Substitutions in a nanobody against a Deinococcus DUF7669 protein

The target, a DUF7669 domain-containing protein from an unclassified Deinococcus, is represented by this sequence: MTYRDEILDVVRDLVRDRPTRQFTLAEVIVEMQERGSACKIPTINTYVSSMMCVNAPRHRRKQYADFERVGPGQYRLL

The starting binder is a nanobody (VHH): EVQLVESGGGLVQPGRSLTLSCAASGFTFSRFLMTWYRQAPGKQRELVAIIFRGVTEYADSVKGRFTISRDNAKNSIYLQMNSLRPEDTALYYCAALGRSAPGSLGYIEYWGQGTQVTVSS

In silico complex, binder last:
Amino acid sequence: MTYRDEILDVVRDLVRDRPTRQFTLAEVIVEMQERGSACKIPTINTYVSSMMCVNAPRHRRKQYADFERVGPGQYRLL
Amino acid sequence: EVQLVESGGGLVQPGRSLTLSCAASGFTFSRFLMTWYRQAPGKQRELVAIIFRGVTEYADSVKGRFTISRDNAKNSIYLQMNSLRPEDTALYYCAALGRSAPGSLGYIEYWGQGTQVTVSS
């Protein structure tokens, strides 16, 4: 299981009952830590805010179309 | 009873520095992710900084100017704000996020009342 897969599993659980499908970076960090993930907090930030985010700032690395940033530290599952 | 009490706000000139404090009580402080948020009049609340287990993250707008720190012995977090700009003017809030119970998918979130920072000539 990749770190991206772990993050997606967490986000799907977080937004399961949320009509907006929105979550925060803080929520992902806490949940990943509670699940005993080996993924370090700076890496979680890079994945959620950049690599997995379609509208990340143009100077950021983008690889996946998993999330949309809807505010500072706030995201929506696509 | 859980309390988060912010202090250290004030009126400062652009380019100056200010240190905010947030004192916590009523919960197991070391187990919580701590956050500074800010809200300017007529705008949405925005994330400023996160600290959890000694690791920090910052909003791009404050990176390199603001530093969050944590003292578990004093149940406190701090926000050192350098090179302040008028756009940093806001009500600054301390917040805590943690699990509601071991093994639960539930979260509990506590908020302070805020401390005002005004950056103006």
């Amino acid at each position: 299981m990749t770190y991206r897969d772990e993050i997606l599993d967490v986000v799907r659980d977080l937004v399961r009952d949320r009509p907006t499908r929105q979550f925060t970076l803080a929520e992902v960090i806490v949940e990943m830590q509670e699940r005993g993930s080996a993924c370090k907090i700076p890496t979680i930030n890079t994945y959620v805010s950049s690599m997995m985010c379609v509208n990340a700032p143009r100077h950021r690395r983008k690889q996946y179309a998993d999330f949309e940033r809807v505010g500072p530290g706030q995201y929506r599952l696509l | 009873e859980v309390q988060l009490v912010e202090s250290g706000g004030g009126l400062v000139q652009p380019g100056r520095s200010l240190t905010l404090s947030c004192a916590a009580s009523g919960f197991t402080f070391s187990r919580f992710l701590m956050t500074w948020y800010r809200q300017a009049p007529g705008k949405q609340r925005e994330l400023v900084a996160i600290i959890f287990r000694g690791v920090t993250e910052y909003a791009d707008s404050v990176k390199g100017r603001f530093t969050i720190s944590r003292d578990n012995a004093k149940n406190s977090i701090y926000l050192q704000m350098n090179s302040l700009r008028p756009e940093d003017t806001a009500l600054y809030y301390c917040a805590a996020l943690g699990r509601s119970a071991p093994g639960s998918l539930g979260y509990i979130e506590y908020w302070g009342q805020g401390t005002q920072v005004t950056v103006s000539s």

The site is mostly helical. The target's Ala26, Ile29, Val30 and Ile41 offer nonpolar surface, while its Glu27, Glu31 and Glu34 carry negative charge. All three CDR loops of the binder meet this site. Numbering is sequential along each chain and follows no antibody scheme.

Every structure and every effect on binding here is computed, not measured. Each variant is made from, and compared with, the parent sequence, meaning the best binder so far.

We begin with leucine 33 to valine and tyrosine 107 to leucine. Leu33, in CDR1, rests against the target's Ala26, Ile29 and Val30. Tyr107, in CDR3, touches the target's Leu14 and Val30 and hydrogen bonds to Glu31. The variant is predicted to bind worse. It has no reliable placement on the target, perhaps because the smaller side chains leave gaps.

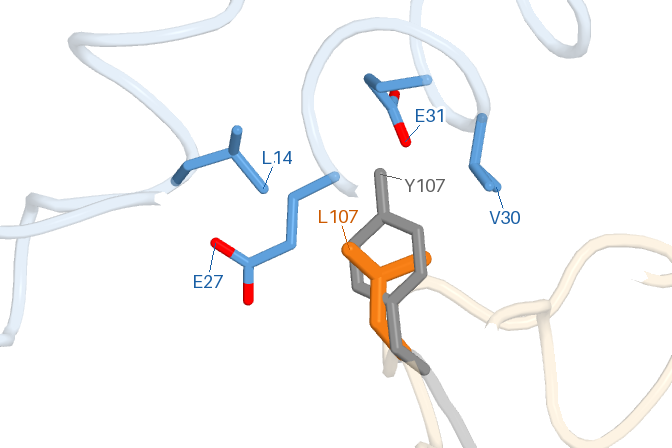
Tyrosine 107 to leucine near the target's Leu14, Val30 and Glu31, with the old side chain gray, the new one orange and target residues blue. Each close-up shows one of several predicted models, with close polar atoms joined by dashes; the text follows the consensus of the predictions, so the two can differ.

Next, leucine 33 to tyrosine alone alters the side chain facing the target's Ala26, Ile29 and Val30. Predicted affinity falls. The binding geometry is uncertain, but a large ring with a polar tip may fit this nonpolar patch poorly.

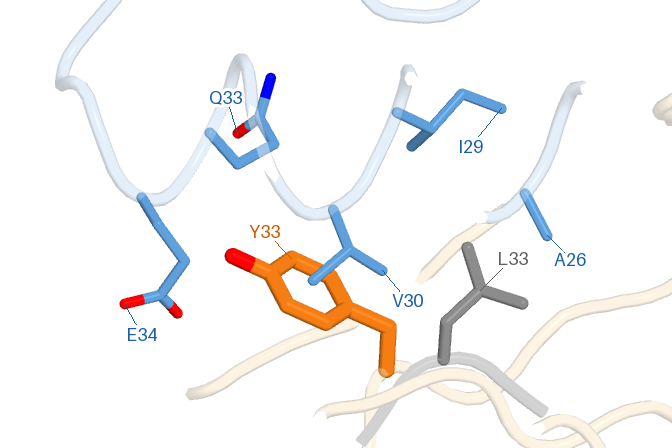
Leucine 33 to tyrosine beside the target's Ala26, Ile29 and Val30.

In CDR3, Arg99 forms a salt bridge with the target's Glu31 and touches Glu34. If we introduce arginine 99 to glycine with leucine 33 to threonine, we see looser predicted binding. No dependable arrangement emerges. Losing either the charge or the nonpolar surface could be responsible.

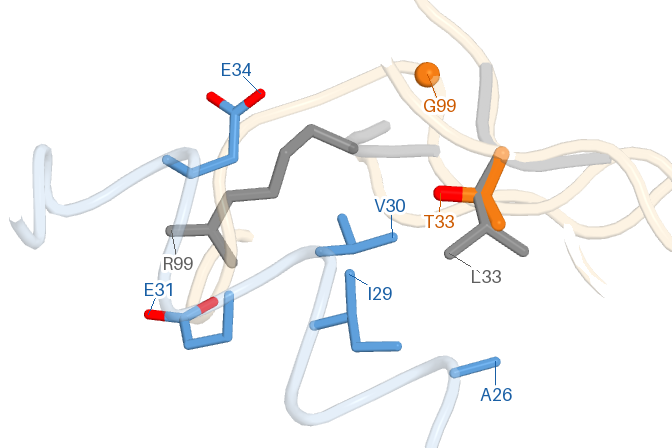
Leucine 33 to threonine and arginine 99 to glycine, overlaid on the parent's pose near the target's Ile29, Val30 and Glu31.

Now leucine 33 to tyrosine is paired with leucine 97 to phenylalanine, at a CDR3 position touching the target's Ala26 and Glu27. The variant is predicted to bind worse and cannot be placed with confidence. Since the tyrosine is unfavorable alone, we learn little about the phenylalanine.

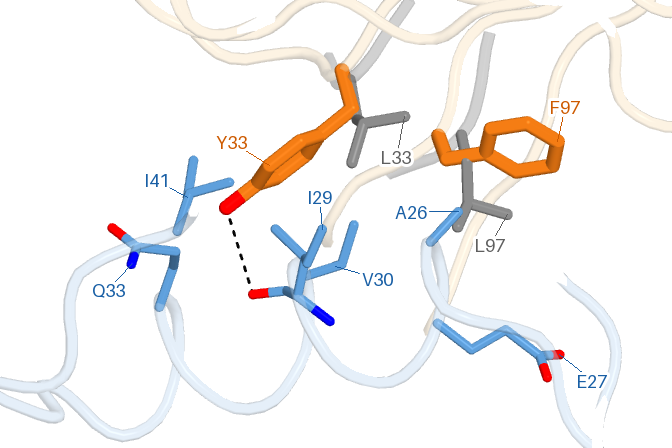
Leucine 33 to tyrosine and leucine 97 to phenylalanine near the target's Ala26, Glu27 and Val30.

Glutamate 57 to isoleucine modifies CDR2, where the glutamate touches the target's Pro42 and hydrogen bonds to Asn45. Predicted affinity rises sharply, and this becomes the parent sequence. Ile57 lies against Asn45 without the hydrogen bond. A likely explanation is that stripping water from a charged group costs more than that bond repays.

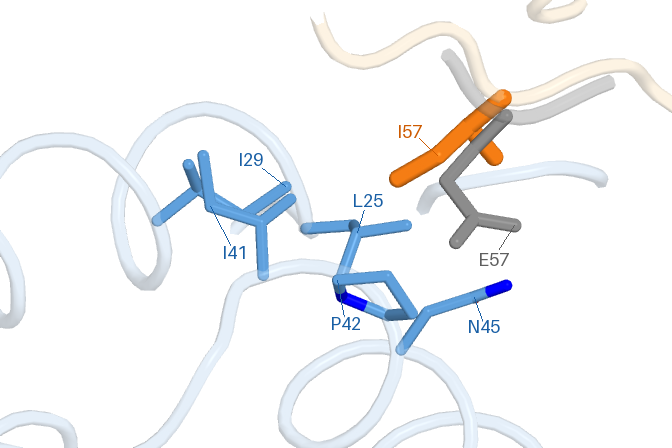
Glutamate 57 to isoleucine beside the target's Ile41, Pro42 and Asn45.

Val55, in CDR2, now touches the target's Ile41 and Pro42, and Arg99 still pairs with the target's Glu31. If we introduce valine 55 to tyrosine and arginine 99 to glutamate, we see much looser predicted binding. The contacts are unresolved, though repulsion from the target's glutamates and crowding by the ring are both plausible.

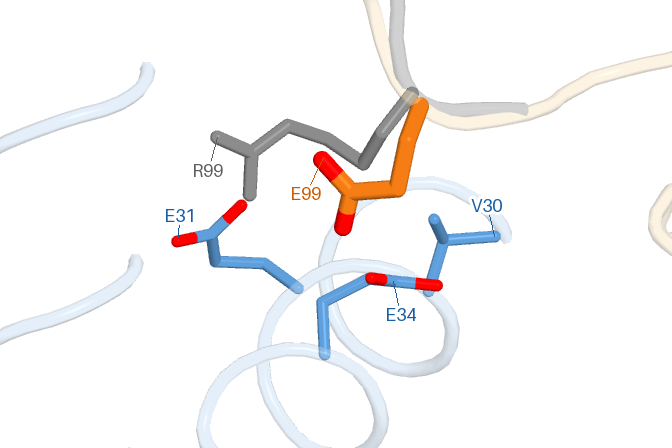
Arginine 99 to glutamate, overlaid on the parent's pose near the target's Glu31 and Glu34.

Leucine 33 to phenylalanine and valine 55 to methionine enlarge the side chains at the target's Val30 and Ile41 patches, respectively. The variant is predicted to bind far worse, with no trustworthy bound position. Both replacements are nonpolar, so size or shape is the likelier problem.

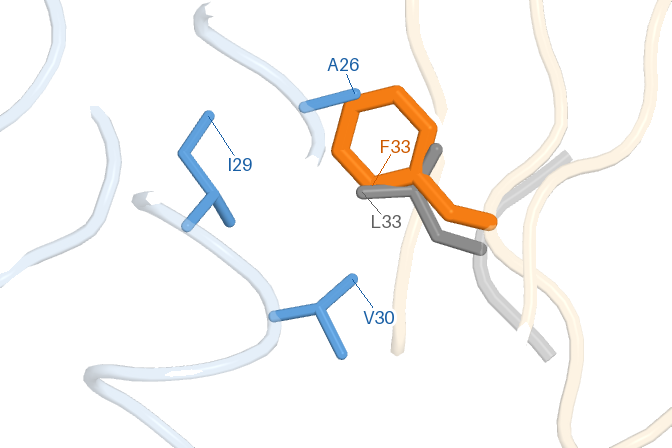
Leucine 33 to phenylalanine beside the target's Ala26, Ile29 and Val30.

Leucine 105 to asparagine and tyrosine 107 to phenylalanine modify CDR3. Leu105 touches the target's Asp13 and Glu31, and Tyr107 hydrogen bonds to that same glutamate. Predicted affinity rises, and both substitutions carry forward. Asn105 makes no lasting contact, while Phe107 loses the hydrogen bond, keeps the target's Leu14 and Val30, and adds Glu27. The ring may matter more than its hydroxyl, although neither substitution is tested alone.

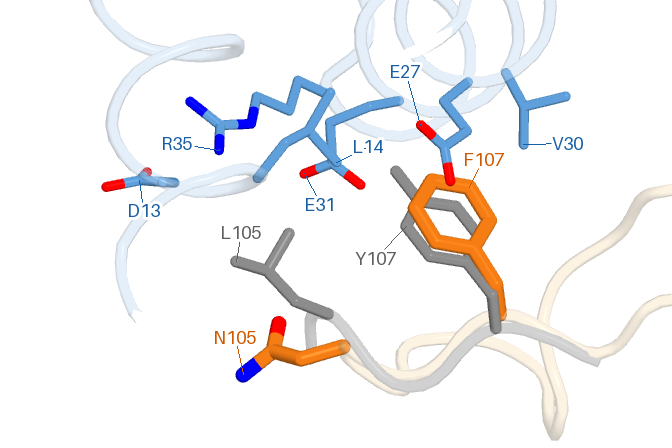
Leucine 105 to asparagine and tyrosine 107 to phenylalanine near the target's Asp13, Leu14, Val30 and Glu31.

In CDR2, Ile50 touches the target's Leu25 and Ala26, and Phe52 meets its Ile29 and Gln33. If we introduce isoleucine 50 to leucine and phenylalanine 52 to tyrosine, we see roughly steady predicted binding, and the parent stays. Leu50 shifts to the target's Ile29, while Tyr52 keeps the ring's partners and adds Val30. These conservative changes probably offer comparable packing.

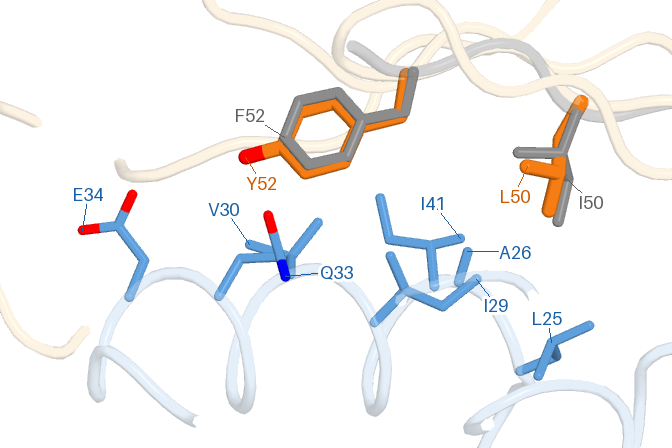
Isoleucine 50 to leucine and phenylalanine 52 to tyrosine near the target's Leu25, Ile29 and Gln33.

Phenylalanine 52 to methionine replaces that ring, and isoleucine 57 to leucine reshapes a side chain touching the target's Leu25 and Asn45. The variant is predicted to bind far worse. Met52 leaves the target's Ile29, Leu57 leaves its Leu25, and both turn to its Ile41. The binder's Leu47 also loses a backbone hydrogen bond to the target's Pro72. Poorer coverage of Leu25 and Ile29 may explain the drop.

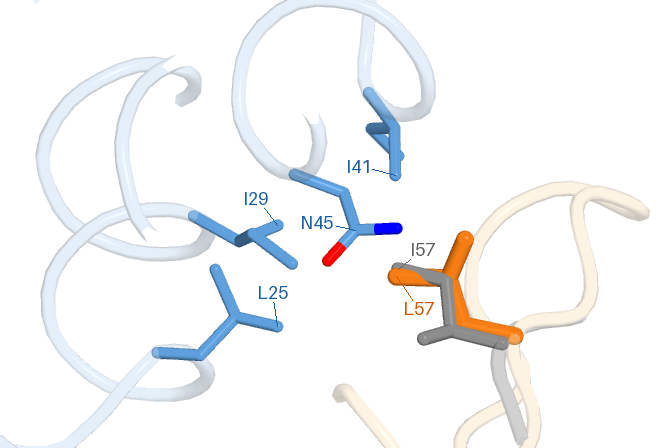
Isoleucine 57 to leucine beside the target's Leu25, Ile41 and Asn45.

The binder is next modified through isoleucine 50 to tyrosine, facing the target's Leu25 and Ala26, and phenylalanine 107 to lysine, facing its Leu14, Glu27 and Val30. Predicted affinity falls steeply. Tyr50 keeps the same partners. Lys107 forms a salt bridge with the target's Glu27, but gives up the ring's packing and approaches the target's positive Arg18, which probably outweighs that gain. The tyrosine's bulk may also contribute.

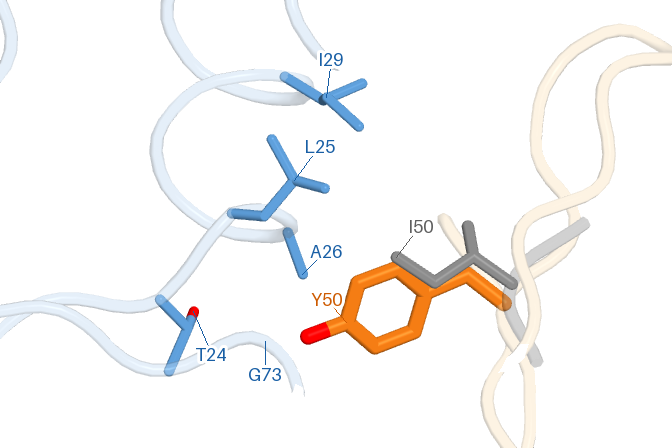
Isoleucine 50 to tyrosine beside the target's Leu25 and Ala26.

Arg99 engages the target's Glu31 and Glu34, whereas Ile108, also in CDR3, has no consistent target partner. If we introduce arginine 99 to lysine and isoleucine 108 to leucine, we see tighter predicted binding, and both enter the parent sequence. Lys99 keeps the arginine's contacts and adds the target's Val30, while Leu108 stays unengaged. The binder's Phe52 gains the target's Val30 and Ile41, and framework contacts around the target's Pro72 rearrange. Fuller packing may be the reason, though either substitution could produce it.

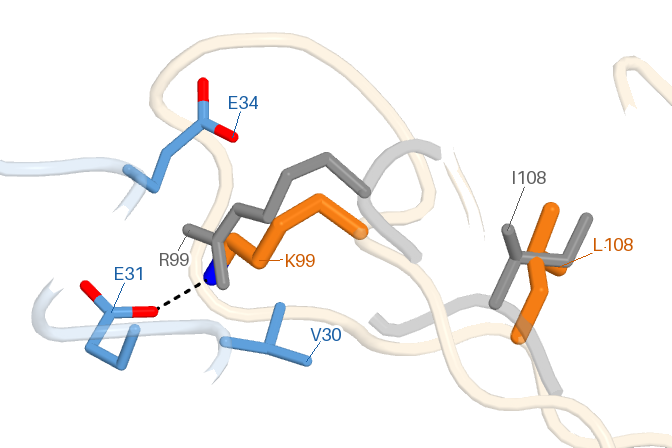
Arginine 99 to lysine and isoleucine 108 to leucine, with the target's Val30, Glu31 and Glu34.

Now take leucine 33 to isoleucine, over the target's Ala26, Ile29 and Val30, with glycine 103 to lysine, where CDR3 grazes the target's Glu34. The variant is predicted to bind worse. Both positions keep their partners, but the binder's Phe52 loses the target's Val30 and its Arg53 loses the target's Gln33, suggesting an indirect effect on fit.

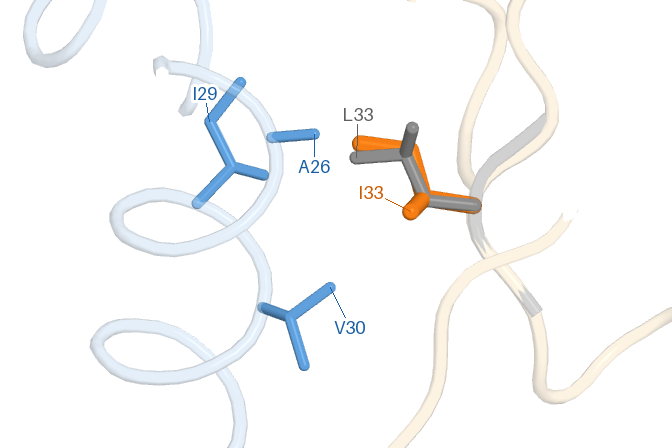
Leucine 33 to isoleucine beside the target's Ala26, Ile29 and Val30.

Lysine 99 to asparagine alone replaces the side chain spanning the target's Val30, Glu31 and Glu34. Predicted affinity falls. Asn99 retains only Glu34, so length and positive charge both appear useful here.

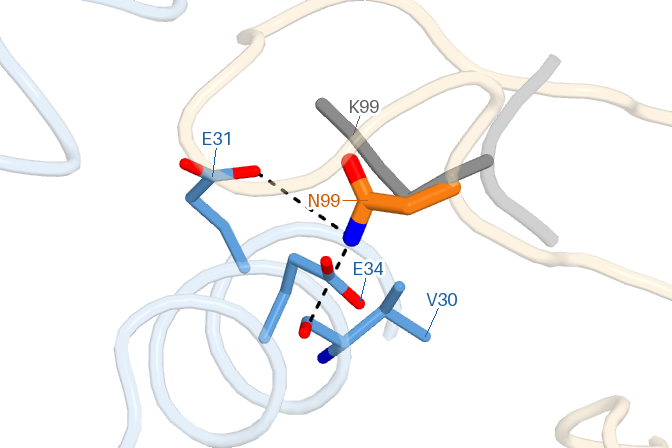
Lysine 99 to asparagine beside the target's Val30, Glu31 and Glu34.

If we introduce leucine 33 to isoleucine by itself, again over the target's Ala26, Ile29 and Val30, we see looser predicted binding. Ile33 touches the same residues, so its own contacts do not explain this. Branching nearer the backbone may shift the binder, since its Phe52 loses the target's Val30 and Ile41.

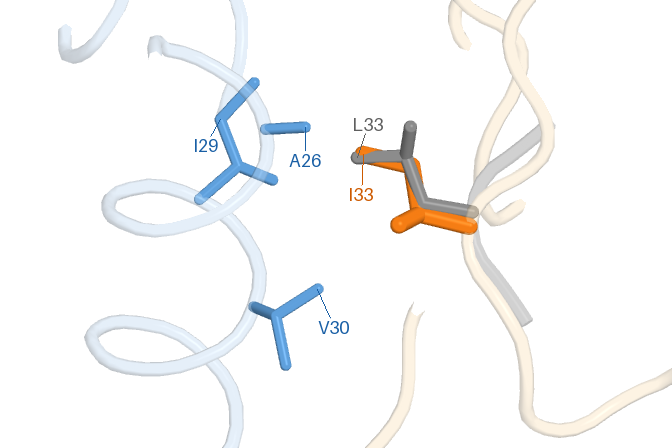
Leucine 33 to isoleucine, with the target's Ala26, Ile29 and Val30.

Next come phenylalanine 52 to tyrosine and lysine 99 to valine. Phe52 covers the target's Ile29, Val30, Gln33 and Ile41, and Lys99 pairs with its Glu31. The variant is predicted to bind far worse. Tyr52 loses the target's Ile41, and Val99 keeps only its Glu34. Tyrosine was tolerated earlier in another pairing, so suspicion falls on the valine. A new salt bridge from the binder's Arg53 to the target's Glu34 apparently cannot compensate.

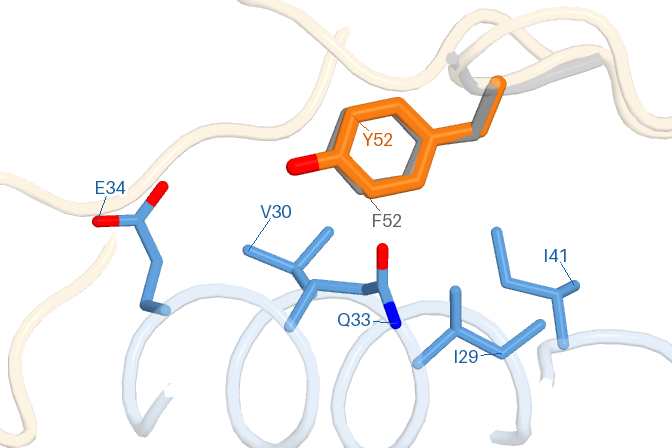
Phenylalanine 52 to tyrosine near the target's Ile29, Val30, Gln33 and Ile41.

Valine 55 to alanine trims a side chain touching the target's Ile41 and Pro42, while asparagine 105 to leucine returns an unengaged position to its starting residue. Predicted affinity rises, and both are kept. Ala55 retains the target's Ile41, and Leu105 meets its Asp13 again. Less crowding, the restored contact or both could account for this.

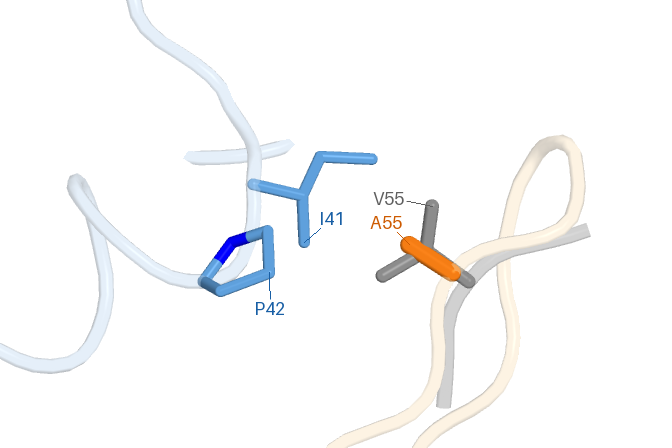
Valine 55 to alanine beside the target's Ile41 and Pro42.

This last variant is the best overall, with a confidently modelled interface and far better predicted binding than the start. It differs from the start by Ala55, Ile57, Lys99, Phe107 and Leu108: EVQLVESGGGLVQPGRSLTLSCAASGFTFSRFLMTWYRQAPGKQRELVAIIFRGATIYADSVKGRFTISRDNAKNSIYLQMNSLRPEDTALYYCAALGKSAPGSLGFLEYWGQGTQVTVSS

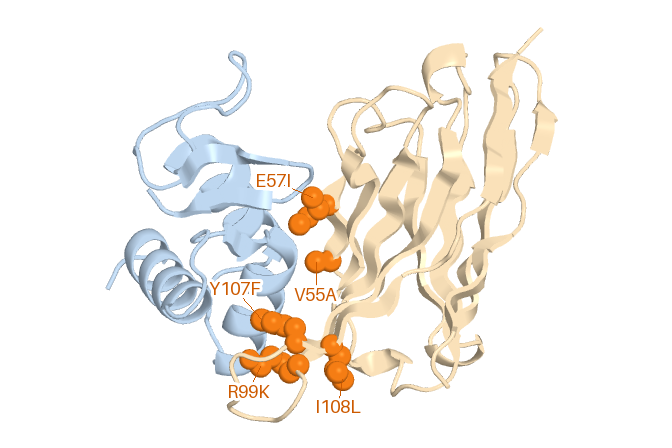
The final complex, with the target pale blue, the binder pale orange and side chains that differ from the start as orange spheres.

The predictions favor a binder that closely covers the target's nonpolar surface around Ala26, Ile29 and Val30, using leucine at position 33 and aromatic rings at 52 and 107, with Leu97 alongside. At binder position 57 they strongly prefer isoleucine to glutamate, even at the cost of a hydrogen bond. At 99 they favor a long, positive side chain that reaches the target's Glu31. The binder's Ala55, Leu105 and Leu108 are supported only in combination with other substitutions.

The clearest things to avoid are tyrosine or isoleucine at binder position 33 and a short, neutral residue at 99. Paired substitutions also argue against bulk at 55, negative charge at 99, and removing the ring at 52 or 107.